# Designing a nanobody against an OmpR family regulator

The target is a DNA-binding response regulator of the OmpR family from Sphingobacteriaceae, possibly a single domain of it.

Target sequence: MKRILVIEDDQDIADIVEYALTEKYMVQTQTDNNLILNSIENFTPDLIMLDNQLGQKNAPEIIKQIKSVDAYKNIPFVLFSGHHDIKRIAIEIDADAYLAKPFSLVDLYSCIDLVLTDCA

Starting nanobody, numbered sequentially rather than by an antibody scheme: EVQLQASGGGFVQPGGSLRLSCAASGSISVYSEMGWFRQAPGKEREFVSAIKTDSSGSSYYADSVKGRFTISRDNSKNTVYLQMNSLRAEDTATYYCAPGFILKSRRGSDYWGQGTQVTVSS

Modelled complex:
Amino acid sequence: MKRILVIEDDQDIADIVEYALTEKYMVQTQTDNNLILNSIENFTPDLIMLDNQLGQKNAPEIIKQIKSVDAYKNIPFVLFSGHHDIKRIAIEIDADAYLAKPFSLVDLYSCIDLVLTDCA
Amino acid sequence: EVQLQASGGGFVQPGGSLRLSCAASGSISVYSEMGWFRQAPGKEREFVSAIKTDSSGSSYYADSVKGRFTISRDNSKNTVYLQMNSLRAEDTATYYCAPGFILKSRRGSDYWGQGTQVTVSS
């Protein structure tokens, strides 16, 4: 069963995404930006979902931090955000995919399945 | 699962036009976006254009094709189109269609299909 780490500082959004995904995947959420690398080490995700709006930090900074660790640099990631320019941001940070908030369950599952299949 | 098949490629001179089609085996509106991507030999697959499948029909273009390419859709035919005008040598690539929220393919195998070859040459 594939392992999805959801990085989202809004606990309500994190809970909703986790609830939607646990039927098909092992899911862990992380709401604290200071604990992201710990979560990756302990959970060993196959895919990271990353919110662009993470308090004081943004997705480019967090992705740079994750990719600075050789063991984590090849983990595929999906950017999700309500930002109107999410596609441009996702391209700039070399994301595997993006999900514009609000997104449907069909988009969510299709996005994750296609990214995981492509990177297998 | 909806199967996607791109077609309409060919050989064309610089400045010429082609229209690509992406036929779906089911409704394209099951995905929020449909997109066109291309891959030149020895290069990674890159985003070309996307269109939302909702009533807004909003479209997006890579800077390199904006003003020259037009994406459109016909939900009654479950088909997405890419009208390519003012073609240039750098547009030479295999073109693929996929859900528009997918930005990378590291394989380009069965999920993306064979694509359709566009060659722009004198």

All structures and binding outcomes here are predictions from modeled interfaces, not measurements.

## Candidate 1

G100Y/F101Y is predicted to make the starting nanobody bind far worse, and no reliable complex emerges. In the starting design, CDR3 residue G100 hydrogen-bonds through its backbone to target K87, while F101 pairs backbones with target Y98 and rests against Y98, D107, S110 and C111. A ring replacing glycine may crowd this close approach, though the changes are not tested separately. The starting design remains the incumbent.

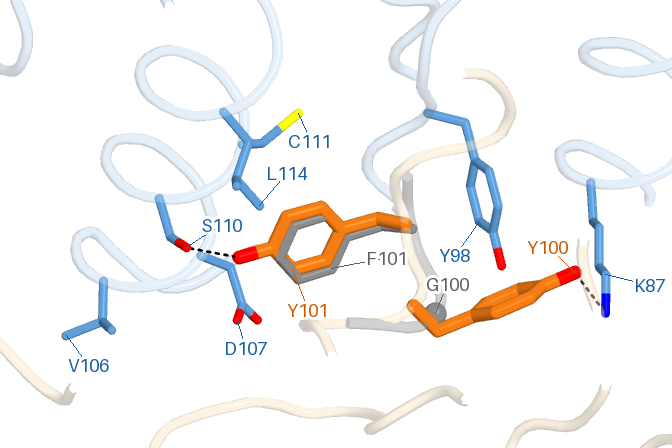
G100Y/F101Y near target K87, Y98 and D107, with old side chains gray, new ones orange and target residues blue. These views use one predicted model apiece and draw its polar contacts as dashes; the text follows the consensus of the predictions, so the two can differ.

## Candidate 2

With F101H/S105T installed, the nanobody is expected to be an inferior binder. H101 keeps the backbone pairing and adds hydrogen bonds to target S110 and the D107 backbone. In CDR3, T105 bonds to the backbone of target L114, whereas serine reached target D118. The new bonds evidently do not ensure a gain, and the contacts leave the decline unexplained.

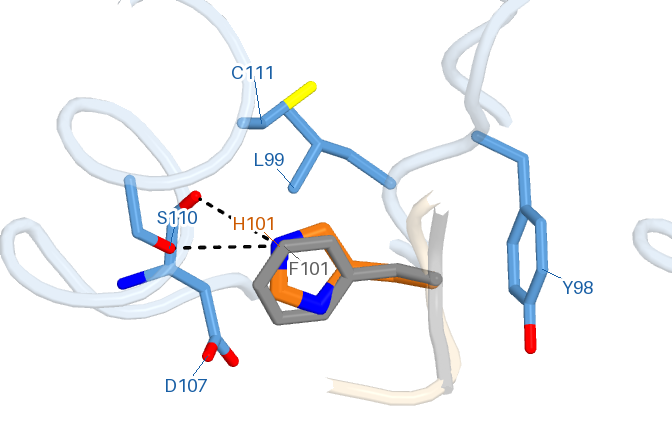
F101H among target Y98, D107, S110 and C111.

## Candidate 3

Between the incumbent and the F101Y/R106K variant, the better predicted binder is the variant. Y101 retains most of phenylalanine's packing and adds a hydrogen bond to target D107, whose carboxylate suits a hydroxyl donor. Further along CDR3, K106 gives up arginine's salt bridge to target D96 and lies against target T117. Binder I102 also gains contact with target C111. Neither change can be credited alone, and both carry forward.

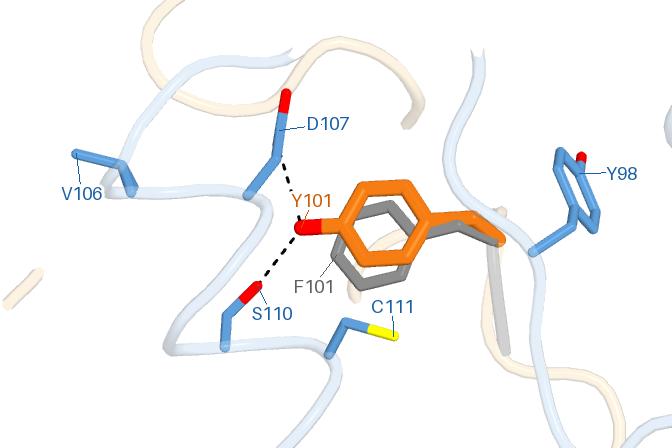
F101Y beside target Y98, D107 and C111.

## Candidate 4

With Y31F/Y111R, predicted affinity stays about where it was. In CDR1, either ring at position 31 leans on target V106, suggesting that the hydroxyl is dispensable. At the end of CDR3, R111 trades tyrosine's contact with target L114 for a salt bridge to target D113, while binder W112 takes up L114. These exchanges may balance out. The incumbent stays.

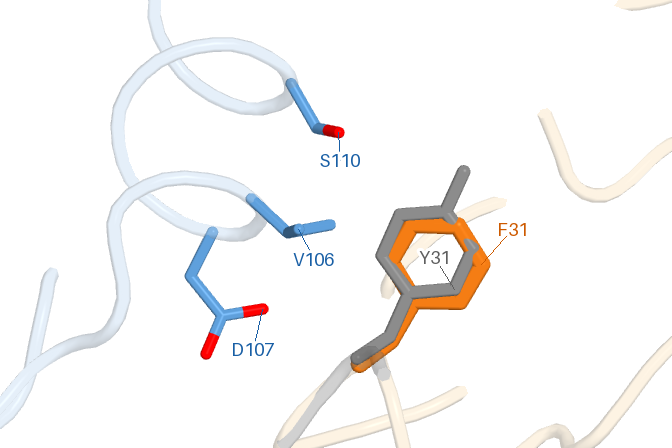
Y31F near target V106, D107 and S110.

## Candidate 5

With Y101Q/K104F/Y111R in place, predicted binding is far weaker than the incumbent's, and the model finds no dependable arrangement. The changes remove the ring lying against target Y98 and C111, the CDR3 lysine that forms a salt bridge with target D94, and the ring touching target L114. Losing these together may be too much, but their shares are unknown.

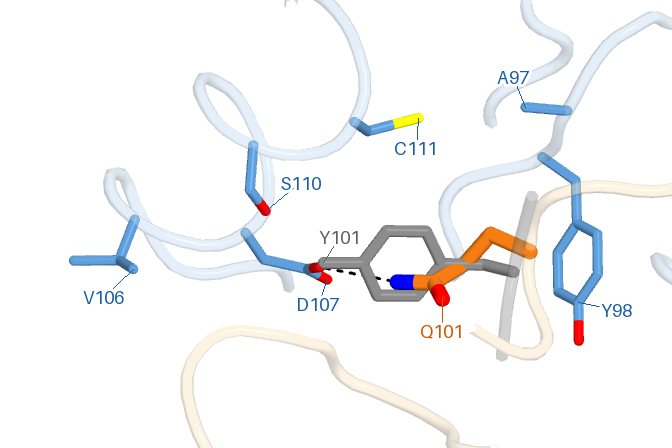
Y101Q near target Y98, D107 and C111.

## Candidate 6

Y31F/K104F/Y111R makes the nanobody bind worse in the model. This is candidate 4 plus K104F, so the decline points to that change in this setting. K104 engages target D94 through charge, packing and a hydrogen bond, and pairs backbones with target D96. F104 holds no lasting contact, plausibly because a nonpolar ring offers these acidic residues little. F31 stays on target V106, while R111 touches target L114 and bonds to T117.

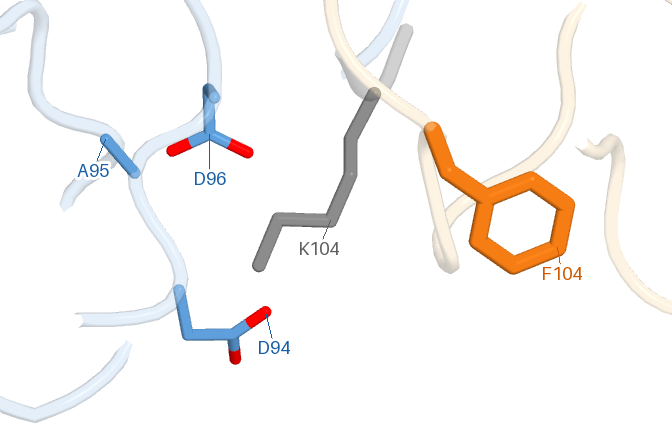
K104F beside target D94, A95 and D96.

## Candidate 7

Carrying P99V/Y101E/I102V/L103K, the nanobody is predicted to be a far inferior binder, with no trustworthy placement. In the incumbent's CDR3, P99 and I102 cover target L114, and L103 nestles against target A90, I91, A97 and Y98. Lysine would bring charge into that largely nonpolar patch, and E101 would approach the like-charged target D107. Either could be costly.

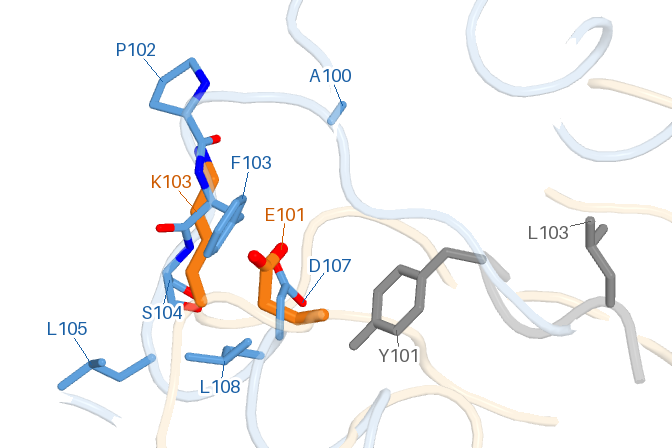
L103K and Y101E laid onto the earlier design's pose, with target F103, S104, L105 and D107.

## Candidate 8

Of the incumbent and the Y101W/I102T/Y111W variant, the model favors the incumbent. W101 keeps the bond to target D107 and reaches target L114, while W111 adds a bond to target D113. However, the smaller, more polar T102 loses target C111, and binder residues 105 to 107 lose contacts around target L114 and T117. Larger rings may disturb the fit of the rest of the loop.

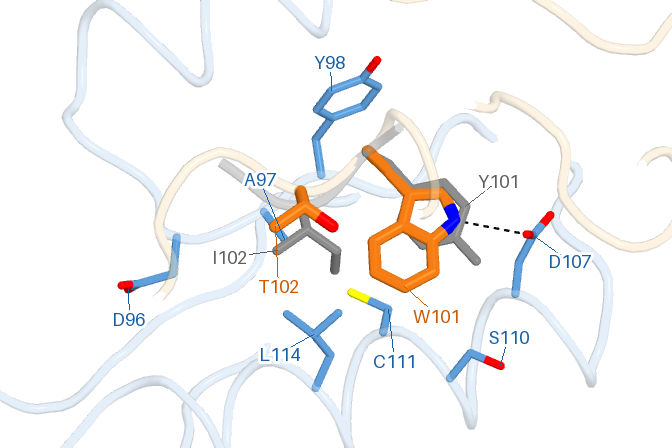
Y101W and I102T near target Y98, D107, C111 and L114.

## Candidate 9

With Y31F/Y101Q, computed affinity falls. F31 still meets target V106. Q101 preserves the backbone pairing and packing with target Y98, but loses tyrosine's contacts with target D107 and C111, and binder K106 leaves target T117. Since Y31F appeared in the neutral candidate 4, glutamine's sparser contacts in this version of the loop are the likelier cause.

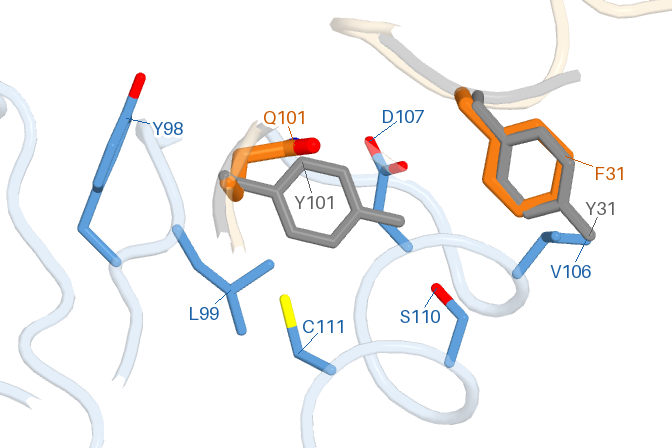
Y101Q and Y31F with target Y98, V106, D107 and C111.

## Candidate 10

With E33Y/Y111R in place, modeled binding is far weaker than the incumbent's, and the nanobody has no well-defined position. In the incumbent, CDR1 residue E33 lies against target Y98 and hydrogen-bonds to it. Y111R was tolerated in candidate 4, so suspicion falls on E33Y, which replaces a good hydrogen-bond acceptor with a bulky ring.

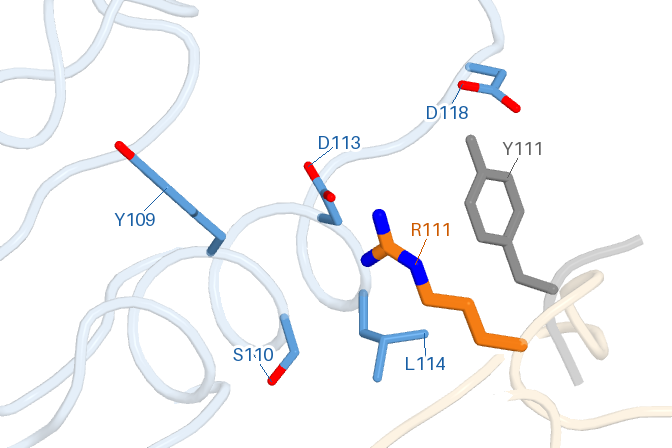
Y111R laid onto the earlier design's pose, near target D113, L114 and D118.

## Candidate 11

S32A/Y101A/I102L/L103M is expected to make binding far worse, and no credible complex forms. In CDR1, alanine removes the serine hydroxyl that bonds to target D107. A101 strips away the ring against target Y98, while L102 and M103 reshape the side chains facing target L114 and I91. The cost cannot be assigned to any one change.

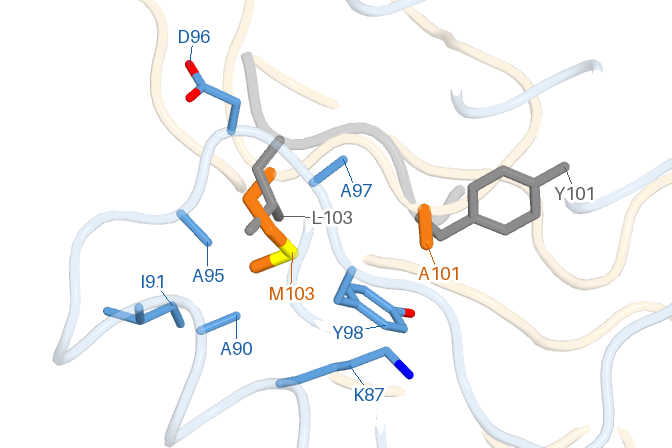
L103M and Y101A with target A90, I91, A97 and Y98.

## Candidate 12

With Y31R/L103I/S105T installed, the nanobody is a far poorer predicted binder, and it shifts on the target. R31 leaves target V106, and T105 loses serine's bond to the target L114 backbone. I103 keeps most of leucine's contacts, but binder S32 and Y101 each lose a hydrogen bond to target D107. The damage appears spread across the interface, so isoleucine alone cannot be blamed.

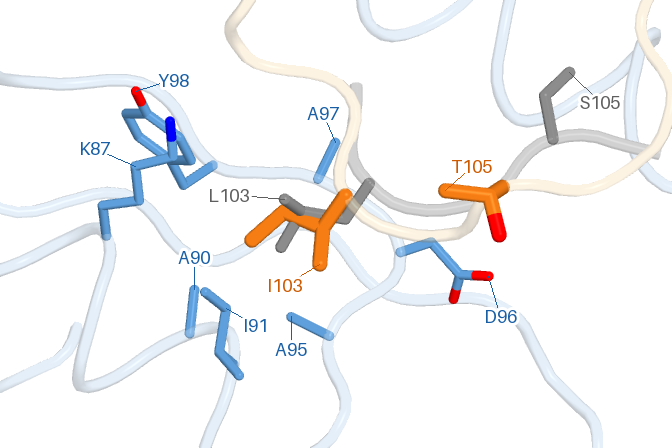
L103I and S105T, shown with target A90, I91, D96 and Y98.

## Candidate 13

Between the incumbent and the V30S/Y31F/Y101G/S105G variant, the incumbent is by far the better predicted binder. The variant cannot be placed with confidence. V30S removes a nonpolar CDR1 contact with target V106, G101 has no side chain to lay against target Y98, and G105 has no hydroxyl to offer the target L114 backbone. The glycines may also loosen CDR3.

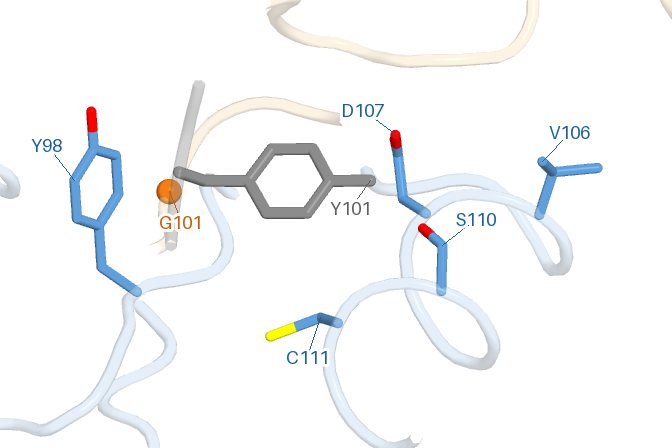
Y101G near target Y98, D107 and C111.

## Candidate 14

With Y101Q/R107G/Y111R, predicted affinity rises. Q101 pairs with target Y98 and, unlike in candidate 9, hydrogen-bonds to target D107. In CDR3, G107 surrenders arginine's contacts with target D113, L114 and D118 and only grazes the surface. R111 lies against target D113, while framework residue W112 settles on target L114 and bonds to its backbone.

Earlier candidates with Y101Q or Y111R brought no gain, so glycine may let the loop adopt a shape that suits them, although R107G is not tested alone. All three changes enter the incumbent.

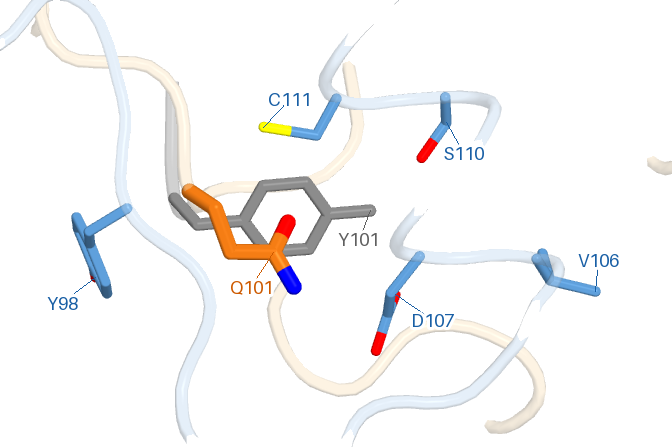
Y101Q beside target Y98, D107 and C111.

## Candidate 15

With Y31F/K104F in place, predicted binding is far weaker than for the new incumbent. F31 keeps target V106. F104 retains the backbone pairing with target D96 but loses all of lysine's interactions with target D94, and binder W112 loses its bond to the target L114 backbone. As in candidate 6, giving up the lysine appears costly in this setting.

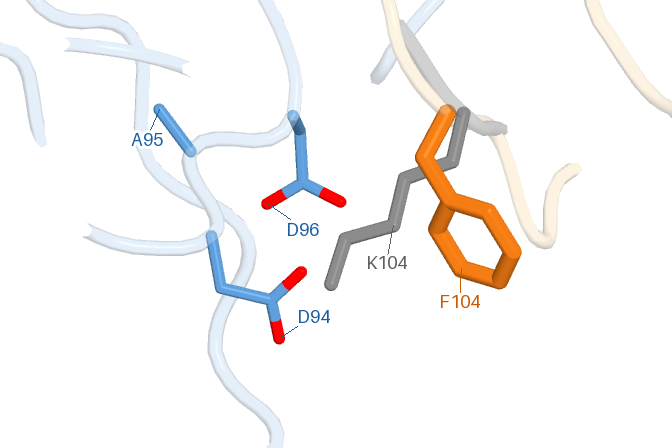
K104F next to target D94, A95 and D96.

## Candidate 16

Y31R/L103A/G108A makes the nanobody bind far worse in the model, leaving its placement uncertain. Alanine is probably too short to fill leucine's place against target A90, I91 and Y98, and arginine is a poor match for nonpolar target V106. G108 in CDR3 only brushes target L116 and D118, but a methyl group there could restrict the backbone.

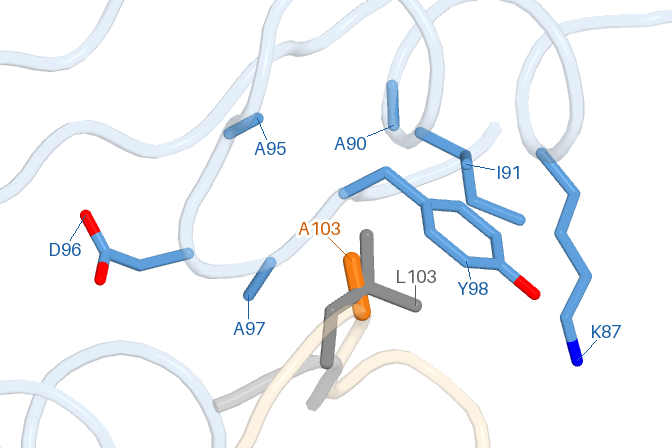
L103A facing target A90, I91 and Y98.

## Candidate 17

With Y31F/T53M/S55G/K104F installed, the nanobody is expected to be a superior binder. This is candidate 15 plus two CDR2 changes, so that pair accounts for the reversal, although neither position holds a lasting target contact before or after. F31 remains on target V106, and F104 again keeps only the backbone pairing with target D96. Binder Q101 gains contact with target C111, while like charges draw close: binder D110 to target D118, and binder R111 to target K2.

The contacts do not explain the gain, which may come indirectly from how CDR2 supports the other loops. All four changes carry forward.

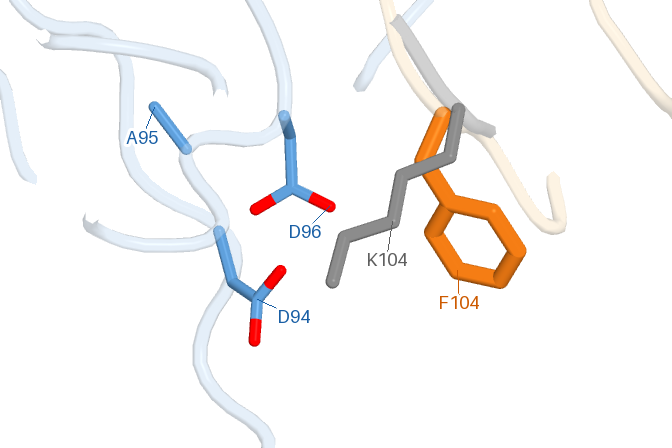
K104F alongside target D94, A95 and D96.

## Candidate 18

Of the incumbent and the L103I/S109P variant, the model strongly prefers the incumbent and finds no convincing fit for the variant. Isoleucine branches closer to the backbone than leucine and may sit less well against target A90, I91 and Y98. S109 in CDR3 only skims target D118, but proline would constrain the loop. Either change could be responsible.

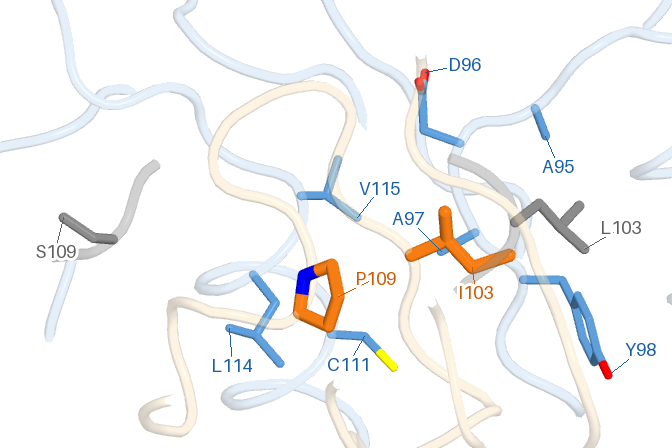
L103I and S109P laid onto the earlier design's pose, with target D96, Y98, C111 and L114.

## What the target wants

The best design overall is candidate 17. It carries Y31F/T53M/S55G/F101Q/K104F/R106K/R107G/Y111R and is predicted to bind far better than the start, with a confidently modeled interface.

Final sequence: EVQLQASGGGFVQPGGSLRLSCAASGSISVFSEMGWFRQAPGKEREFVSAIKMDGSGSSYYADSVKGRFTISRDNSKNTVYLQMNSLRAEDTATYYCAPGQILFSKGGSDRWGQGTQVTVSS

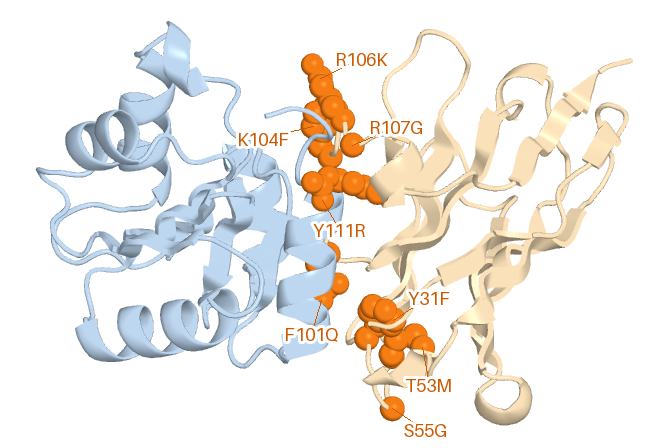
The whole final complex, with the target pale blue, the binder pale orange and side chains that differ from the start as orange spheres.

The predictions favor a CDR3 whose backbone pairs with the target, at binder 101 with strand residue Y98 and at binder 103 and 104 with loop residue D96. Leucine is preferred at 103, against target A90, I91 and Y98. Every candidate replacing it fares far worse, though always alongside other changes. Position 101 accepts phenylalanine, tyrosine or, in a suitable loop, glutamine, all able to lie against target Y98.

Along the target's helix from V106 to V115, the predictions favor nonpolar cover: binder V30 and an aromatic residue at 31 on V106, and binder P99, I102 and W112 around L114. Polar partners complete the fit, with binder S32 bonding to target D107, E33 to target Y98, and S105 to the target L114 backbone. In the final design, binder R111 forms salt bridges with target D113 and D118.

The predictions argue against bulk at binder 33 or 100, arginine at 31, and a tiny or acidic residue at 101, although these inferences all come from combined changes. Other preferences depend on context. Q101 and R111 bring a gain only in company with G107, and lysine is favored at 104, facing target D94, unless M53 and G55 accompany the phenylalanine.